# Editing a minibinder against Arabidopsis LOB domain-containing protein 5

The target was LOB domain-containing protein 5 from Arabidopsis thaliana.

Target sequence: MEPLGNRRPCSVCITKNRNCPRFCEYAEYFPYELQSQYESANELFGTPNIITMMQHAPEEKKQMLATSIIMEGNAWTEDPISGGFGMIQKLMWKIMLHKAYLRELQEKIKEEKEKKPASSLY

Starting minibinder: NIEERIEEILERADELEEQVEVLIEIKDNAPPSAIKELGVALMPYLQEQQAELEIIEEAIEEVEEELAQ

Computed backbone of the complex, before any changes:
Amino acid sequence: MEPLGNRRPCSVCITKNRNCPRFCEYAEYFPYELQSQYESANELFGTPNIITMMQHAPEEKKQMLATSIIMEGNAWTEDPISGGFGMIQKLMWKIMLHKAYLRELQEKIKEEKEKKPASSLY
Amino acid sequence: NIEERIEEILERADELEEQVEVLIEIKDNAPPSAIKELGVALMPYLQEQQAELEIIEEAIEEVEEELAQ
């Protein structure tokens, strides 16, 4: 169990090789637990640009922005050609497969009703 | 009934497909230099679309369970 009052340095401070102050403004958004994922975002954007993006965001949007930065960085590691847009293309492909499956089910149900209309003599 | 439920799922899938097509069009019209930043900006929307797809997949599983009875 980690000692109280001795949290590990946040990912921004680790990357900059500096002590992480007790009230670091980035500790909430890029905690130590996300270090490996932050490395992907750092490789993509660079920490100076990440700081700039965070500073320009309204306070109420900062957590959503931080999460999006991390997710886009990881997306580019997994898909160096498309990044996050590759995930969108996969989503489209799944939608089209499900629609094709559902239309096939509709046809099968129609065929089964035509084969056994005797159960509905009424 | 099961047929109406399948039609409702297809309608949700059509609506989701239209939303995803907008994102693809945004990507196709974006300059290459903006793709990384655009990906960050659209990520919350992508997360909502993924959640909607999961709802559709769950509804399909329910239909399959009813058909298996």
């Amino acid at each position: 169990m980690e000692p109280l009052g001795n949290r590990r340095p946040c990912s921004v401070c680790i990357t900059k090789n500096r002590n992480c102050p007790r009230f670091c403004e980035y500790a909430e958004y890029f905690p130590y637990e996300l270090q490996s994922q932050y490395e992907s975002a750092n490789e993509l954007f660079g920490t100076p640009n990440i700081i700039t993006m965070m500073q320009h965001a309204p306070e109420e949007k900062k957590q959503m922005l931080a999460t999006s930065i991390i997710m886009e960085g990881n997306a580019w590691t997994e898909d160096p050609i498309s990044g996050g847009f590759g995930m969108i293309q996969k989503l489209m492909w799944k939608i089209m497969l499900h629609k094709a499956y559902l239309r096939e089910l509709q046809e099968k149900i129609k065929e089964e009703k035509e084969k056994k209309p005797a159960s509905s003599l009424y | 009934n099961i047929e109406e439920r399948i039609e409702e799922i297809l309608e949700r899938a059509d609506e989701l497909e239209e939303q995803v097509e907008v994102l693809i069009e945004i990507k196709d019209n974006a300059p290459p230099s903006a793709i990384k930043e655009l990906g960050v900006a659209l990520m919350p929307y992508l997360q909502e679309q993924q959640a909607e797809l999961e709802i559709i997949e769950e509804a399909i599983e329910e239909v399959e369970e009813e058909l298996a009875q």

The site was almost entirely helical. It ran from a hydrophobic region around target Leu44, Phe45, Trp76 and Phe85 along a helix carrying Leu91, Ile95, His98, Lys99 and Leu102, and both binder helices lay against it. Nothing was tested at the bench: all structures and binding effects here were computed.

## 1. K36P

The modeled complex suggested that K36P tightened binding relative to the starting design, and this mutant became the current lead. Early in the binder's second helix, Pro36 rested against target Leu44, Phe45 and Trp76, as lysine had. A compact, rigid ring may have suited this nonpolar patch better than a flexible, charged chain.

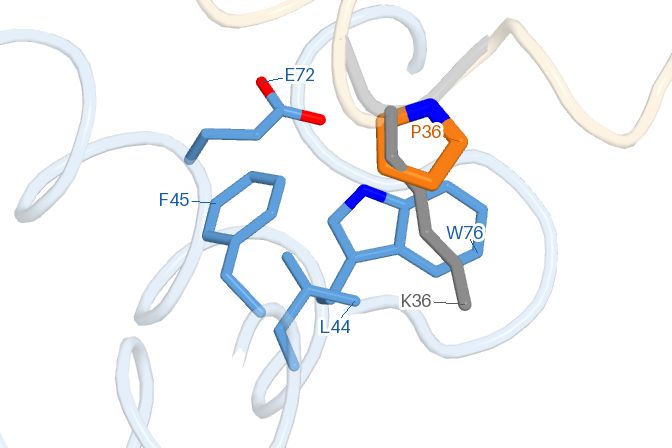
K36P, with the old side chain in gray, the new one in orange, and target Leu44, Phe45, Glu72 and Trp76 in blue. Only one of the repeated predictions is pictured each time, with dashes for its possible hydrogen bonds; a bond that most other predictions lack is treated as absent in the text.

## 2. E17I+Q50Y

For E17I+Q50Y, the predicted call was slightly worse than the current lead. Binder Ile17 reached further across the target, to Ile95 and Met96, but gave up glutamate's salt bridge to Lys99. Binder Tyr50 hydrogen-bonded to the backbone of target Met87 and Leu91, where glutamine had only grazed Leu91. The additions apparently did not repay the losses, and neither edit was kept.

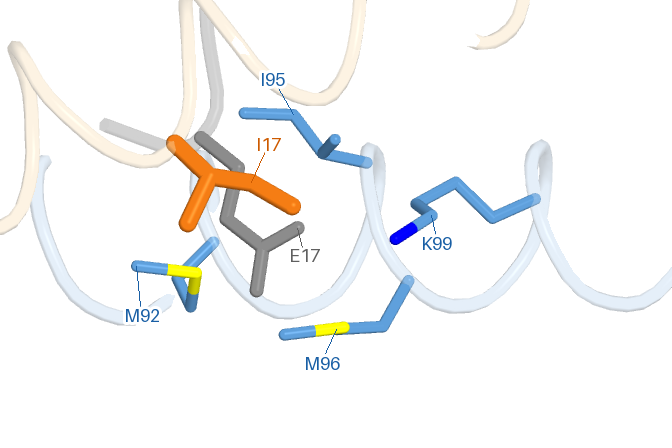
E17I beside target Met92, Ile95, Met96 and Lys99.

## 3. D14Y+E37F+V40N+E57N

Introducing D14Y+E37F+V40N+E57N lowered predicted affinity sharply, and the mutant could not be placed reliably on the target. In the current lead, Asp14 had paired with target Lys99, Glu57 had hydrogen-bonded to target His98, and Val40 had nestled among target Phe45, Ser68, Ile69 and Glu72. Disturbing any of these could have been costly.

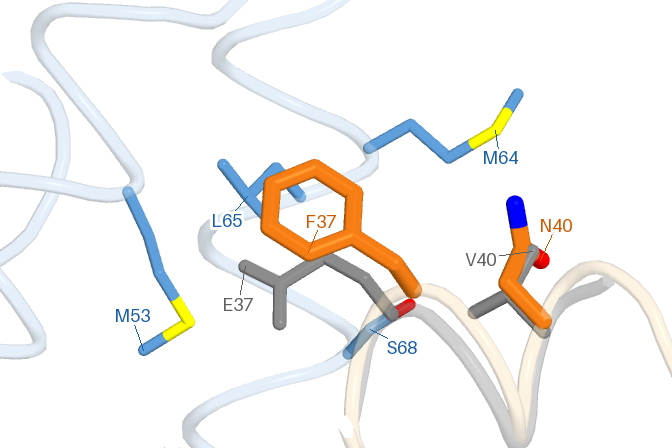
V40N and E37F near target Met53, Met64, Leu65 and Ser68, with the old binder overlaid on the new pose.

## 4. R12M+E21Q+Q47L+L53F

In a word, the prediction for R12M+E21Q+Q47L+L53F was better, and all four edits entered the current lead. Binder Phe53 kept leucine's contacts with target Leu91 and Lys94 and added Ile95 and His98, while binder Glu57 let go of that histidine. The other edited positions gained no partners. The broader ring was therefore a plausible contributor, though this mutant did not isolate it.

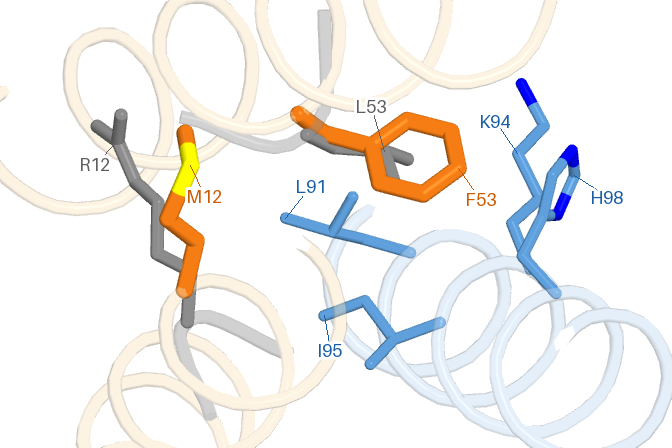
L53F and R12M, shown with target Leu91, Lys94, Ile95 and His98.

## 5. V20I+K27V+L38M+F53E

Modeling suggested that V20I+K27V+L38M+F53E greatly loosened binding compared with the current lead. Binder positions 20, 27 and 38 kept their partners. Glu53 formed a salt bridge with target Lys94 and a hydrogen bond with His98, but put a charge beside target Leu91 and Ile95. Stripping water from that carboxylate may have cost more than the polar bonds returned.

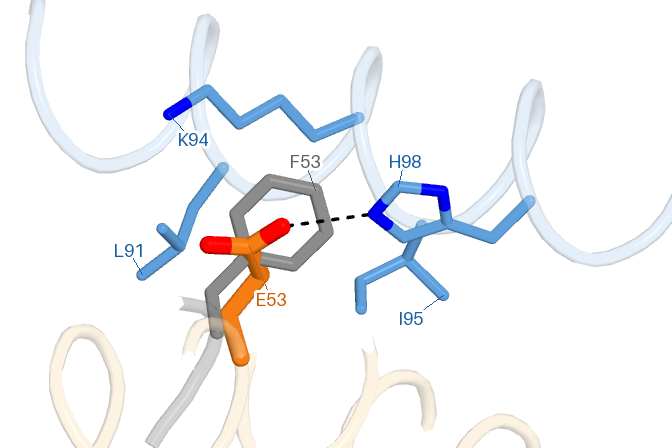
F53E among target Leu91, Lys94, Ile95 and His98.

## 6. P36I

The computed call on P36I was worse, so proline stayed. Isoleucine met the same target residues, Leu44, Phe45 and Trp76, but nearby binder Ile35 and Leu38 lost touch with target Phe85. Hydrophobicity alone thus seemed insufficient, and proline's shape may have helped seat its neighbors.

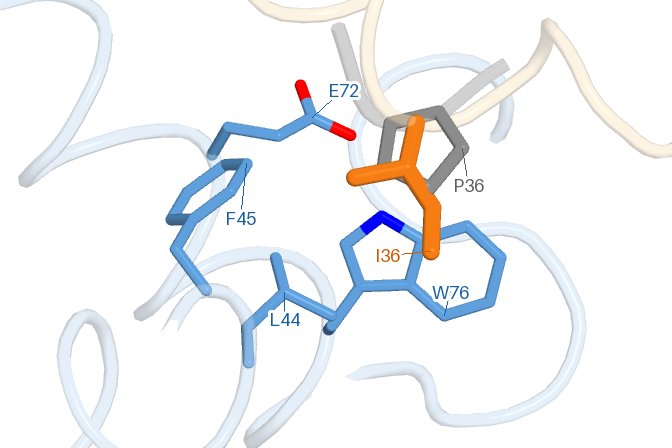
P36I against target Leu44, Phe45, Glu72 and Trp76.

## 7. R5K+A34D+I35L+Q49P

Introducing R5K+A34D+I35L+Q49P raised predicted affinity slightly, making this mutant the current lead. Binder Leu35 lay against target Trp76 and Phe85, as isoleucine had. Binder Lys5 and Asp34 made no lasting contact, and Pro49 only skimmed the target. Binder Leu46 and Leu47 gained some packing, but the small benefit could not be traced to one edit.

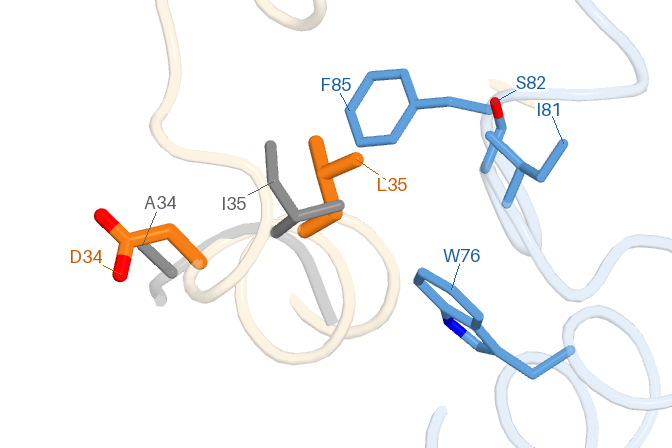
I35L and A34D near target Trp76, Ile81, Ser82 and Phe85.

## 8. F53L

The one-word prediction for F53L was worse, and phenylalanine was retained. Leucine held on to target Lys94 but lost Leu91, Ile95 and His98. Binder Glu57 regained its hydrogen bond to target His98 without making up the difference. This lone reversal supported a contribution from Phe53 in mutant 4, probably through its wider coverage of the target helix.

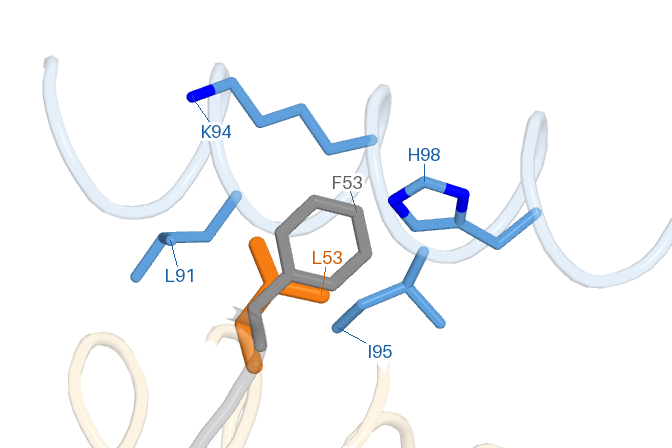
F53L beside target Leu91, Lys94, Ile95 and His98.

## 9. A13Q+I26Y+L47F+E64L

The modeled complex indicated that A13Q+I26Y+L47F+E64L bound more loosely than the current lead. Binder Gln13 added contact with target His98, and Phe47 traded target Met87 for Met64. Binder Tyr26 lost isoleucine's contact with target Phe85, while Leu64 could not form glutamate's hydrogen bond to target Tyr101. Those losses may have outweighed the new packing.

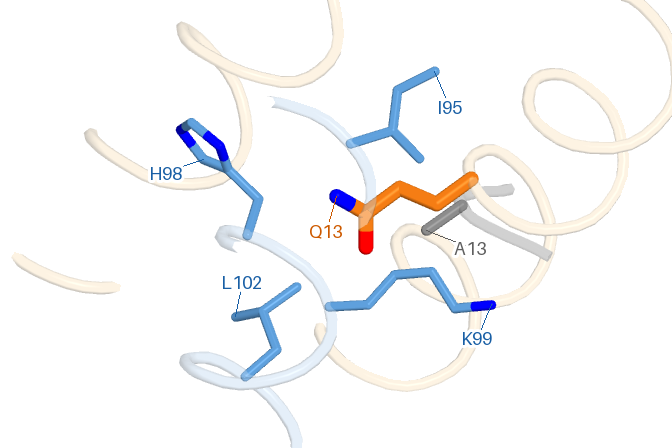
A13Q near target Ile95, His98, Lys99 and Leu102.

## 10. P44Y+L46N

For P44Y+L46N, the predicted call was far worse. Binder Leu46 had sat against target Gly84, Phe85, Met87 and Ile88. Asparagine instead hydrogen-bonded to target Glu72 and the Ser68 backbone as the binder moved, and binder Tyr44 found no steady partner. Removing a nonpolar anchor may have caused the shift, although the two edits were not separated.

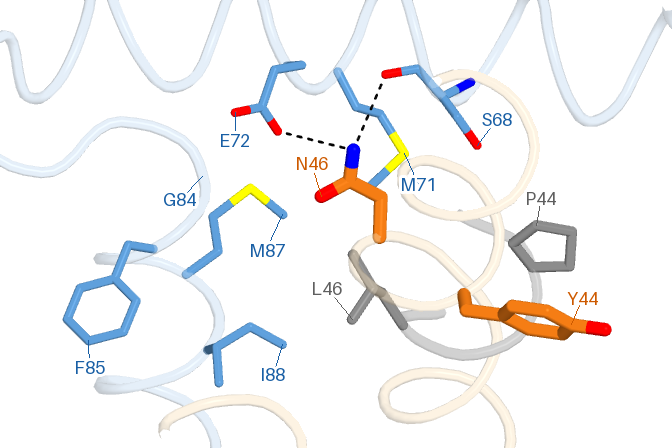
L46N and P44Y with target Ser68, Met71, Glu72, Phe85, Met87 and Ile88.

## 11. P36K

Putting P36K into the current lead lowered its predicted affinity. The restored lysine touched target Leu44, Phe45 and Trp76 and even hydrogen-bonded to the Leu44 backbone, but binder Leu42 lost contact with target Phe85. The preference for proline seen in mutant 1 held in this newer background.

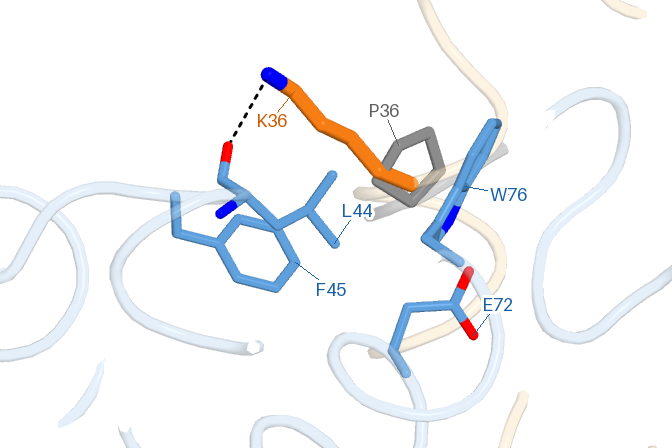
P36K beside target Leu44, Phe45, Glu72 and Trp76.

## 12. Q21E+P49Q

In brief, Q21E+P49Q was predicted to be slightly better, and it became the current lead. Both edits restored starting residues. Binder Glu21 settled against target Met92, which glutamine had only brushed, while Gln49 remained marginal to the interface. Removing a mid-helix proline may also have steadied the binder, since proline cannot donate a backbone hydrogen bond.

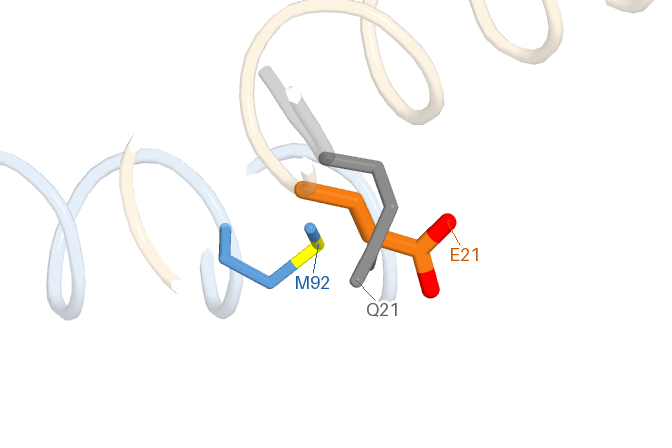
Q21E next to target Met92.

## 13. P36F+F53M

Modeling suggested that P36F+F53M loosened binding greatly relative to the current lead. Both new side chains kept their predecessors' partners, so those contacts did not explain the drop. Elsewhere, binder Leu35 lost target Trp76, and binder Glu21 and Ile24 lost target Met92, hinting at a poorer overall fit.

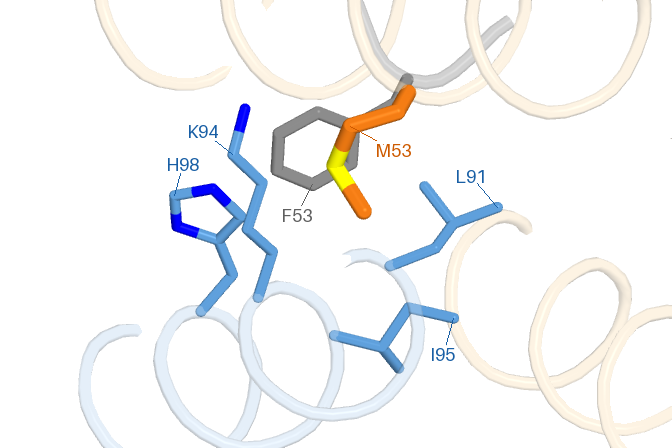
F53M among target Leu91, Lys94, Ile95 and His98.

## 14. P36K+E48P

The computed call on P36K+E48P was worse. Binder Lys36 again bonded to the backbone of target Leu44, while binder position 48 had no lasting target contact before or after. Given mutant 11, losing Pro36 could have accounted for the result, leaving the effect of Pro48 uncertain.

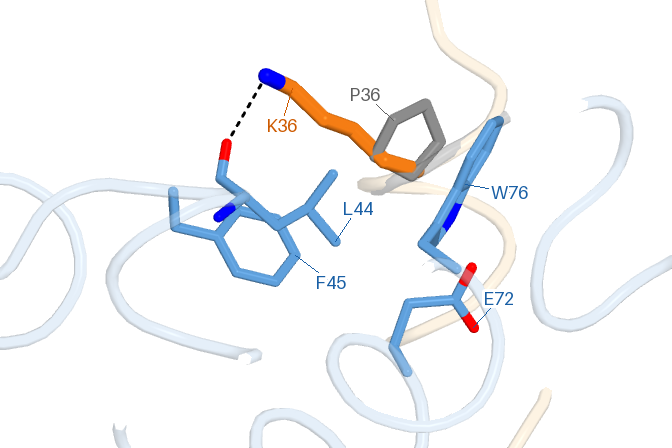
P36K with target Leu44, Phe45, Glu72 and Trp76.

## 15. E37W+P44S+L46W+I60V

Introducing E37W+P44S+L46W+I60V left predicted affinity about the same, and the current lead stood. Binder Trp37 spread over target Phe45, Asn49 and Met53, where glutamate had hardly reached Phe45. Binder Trp46 kept contact with target Met87 and Ile88 and added a hydrogen bond to the Met87 backbone. Binder Ser44 and Val60 retained their partners. The extra contacts brought no net gain, though opposing effects may have canceled.

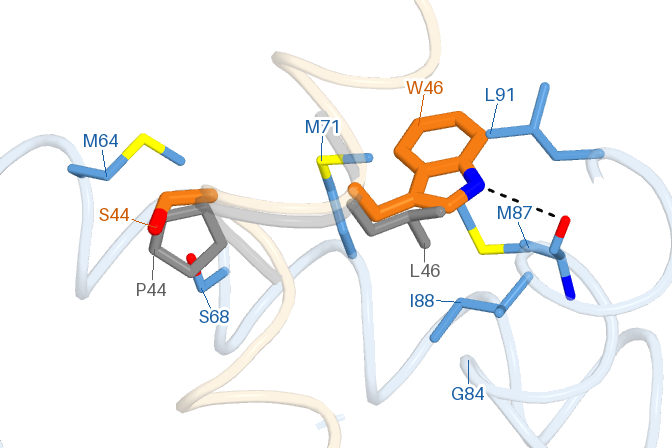
L46W and P44S near target Met64, Ser68, Met71, Met87 and Ile88.

## 16. Q19K+L35I+P36K+F53L

Summed up, the prediction for Q19K+L35I+P36K+F53L was far worse. Binder Lys19 had no steady partner, and Ile35 and Lys36 stayed on their usual patches, but Leu53 no longer reached target Ile95 or His98. P36K and F53L had each been unfavorable alone, so their penalties probably accumulated.

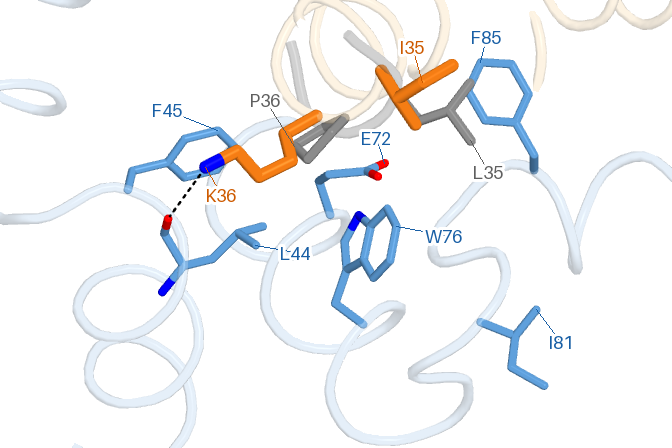
P36K and L35I beside target Leu44, Phe45, Trp76, Ile81 and Phe85.

## The final design and what the target favored

Mutant 12 was the best overall, with a confidently modeled interface and far better predicted binding than the start. It carried R5K+R12M+A34D+I35L+K36P+Q47L+L53F.

Final sequence: NIEEKIEEILEMADELEEQVEVLIEIKDNAPPSDLPELGVALMPYLLEQQAEFEIIEEAIEEVEEELAQ

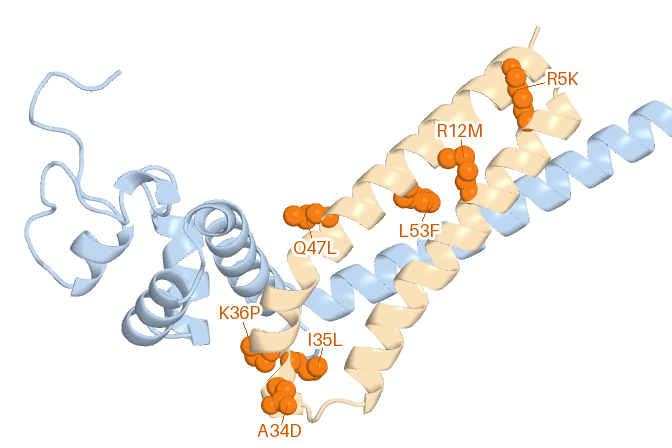
The final complex, with the target in pale blue, the binder in pale orange, and side chains that differ from the start as orange spheres.

The predictions most clearly favored two binder residues: a compact, rigid proline at 36 against target Leu44, Phe45 and Trp76, and an aromatic phenylalanine at 53 spanning target Leu91, Lys94, Ile95 and His98. Around them, nonpolar binder Leu35, Val40, Met43, Leu46 and Leu47 filled out the interface. Binder Asp14 and Glu17 paired with target Lys99, and binder Glu64 hydrogen-bonded to target Tyr101, although none of these supporting positions was tested alone.

The predictions disfavored lysine or isoleucine at binder position 36 and leucine at 53. On the weaker evidence of combined edits, they also argued against asparagine at 40 or 46, phenylalanine at 36, and glutamate or methionine at 53. Overall, they favored keeping well-fitted nonpolar packing over trading it for new polar bonds.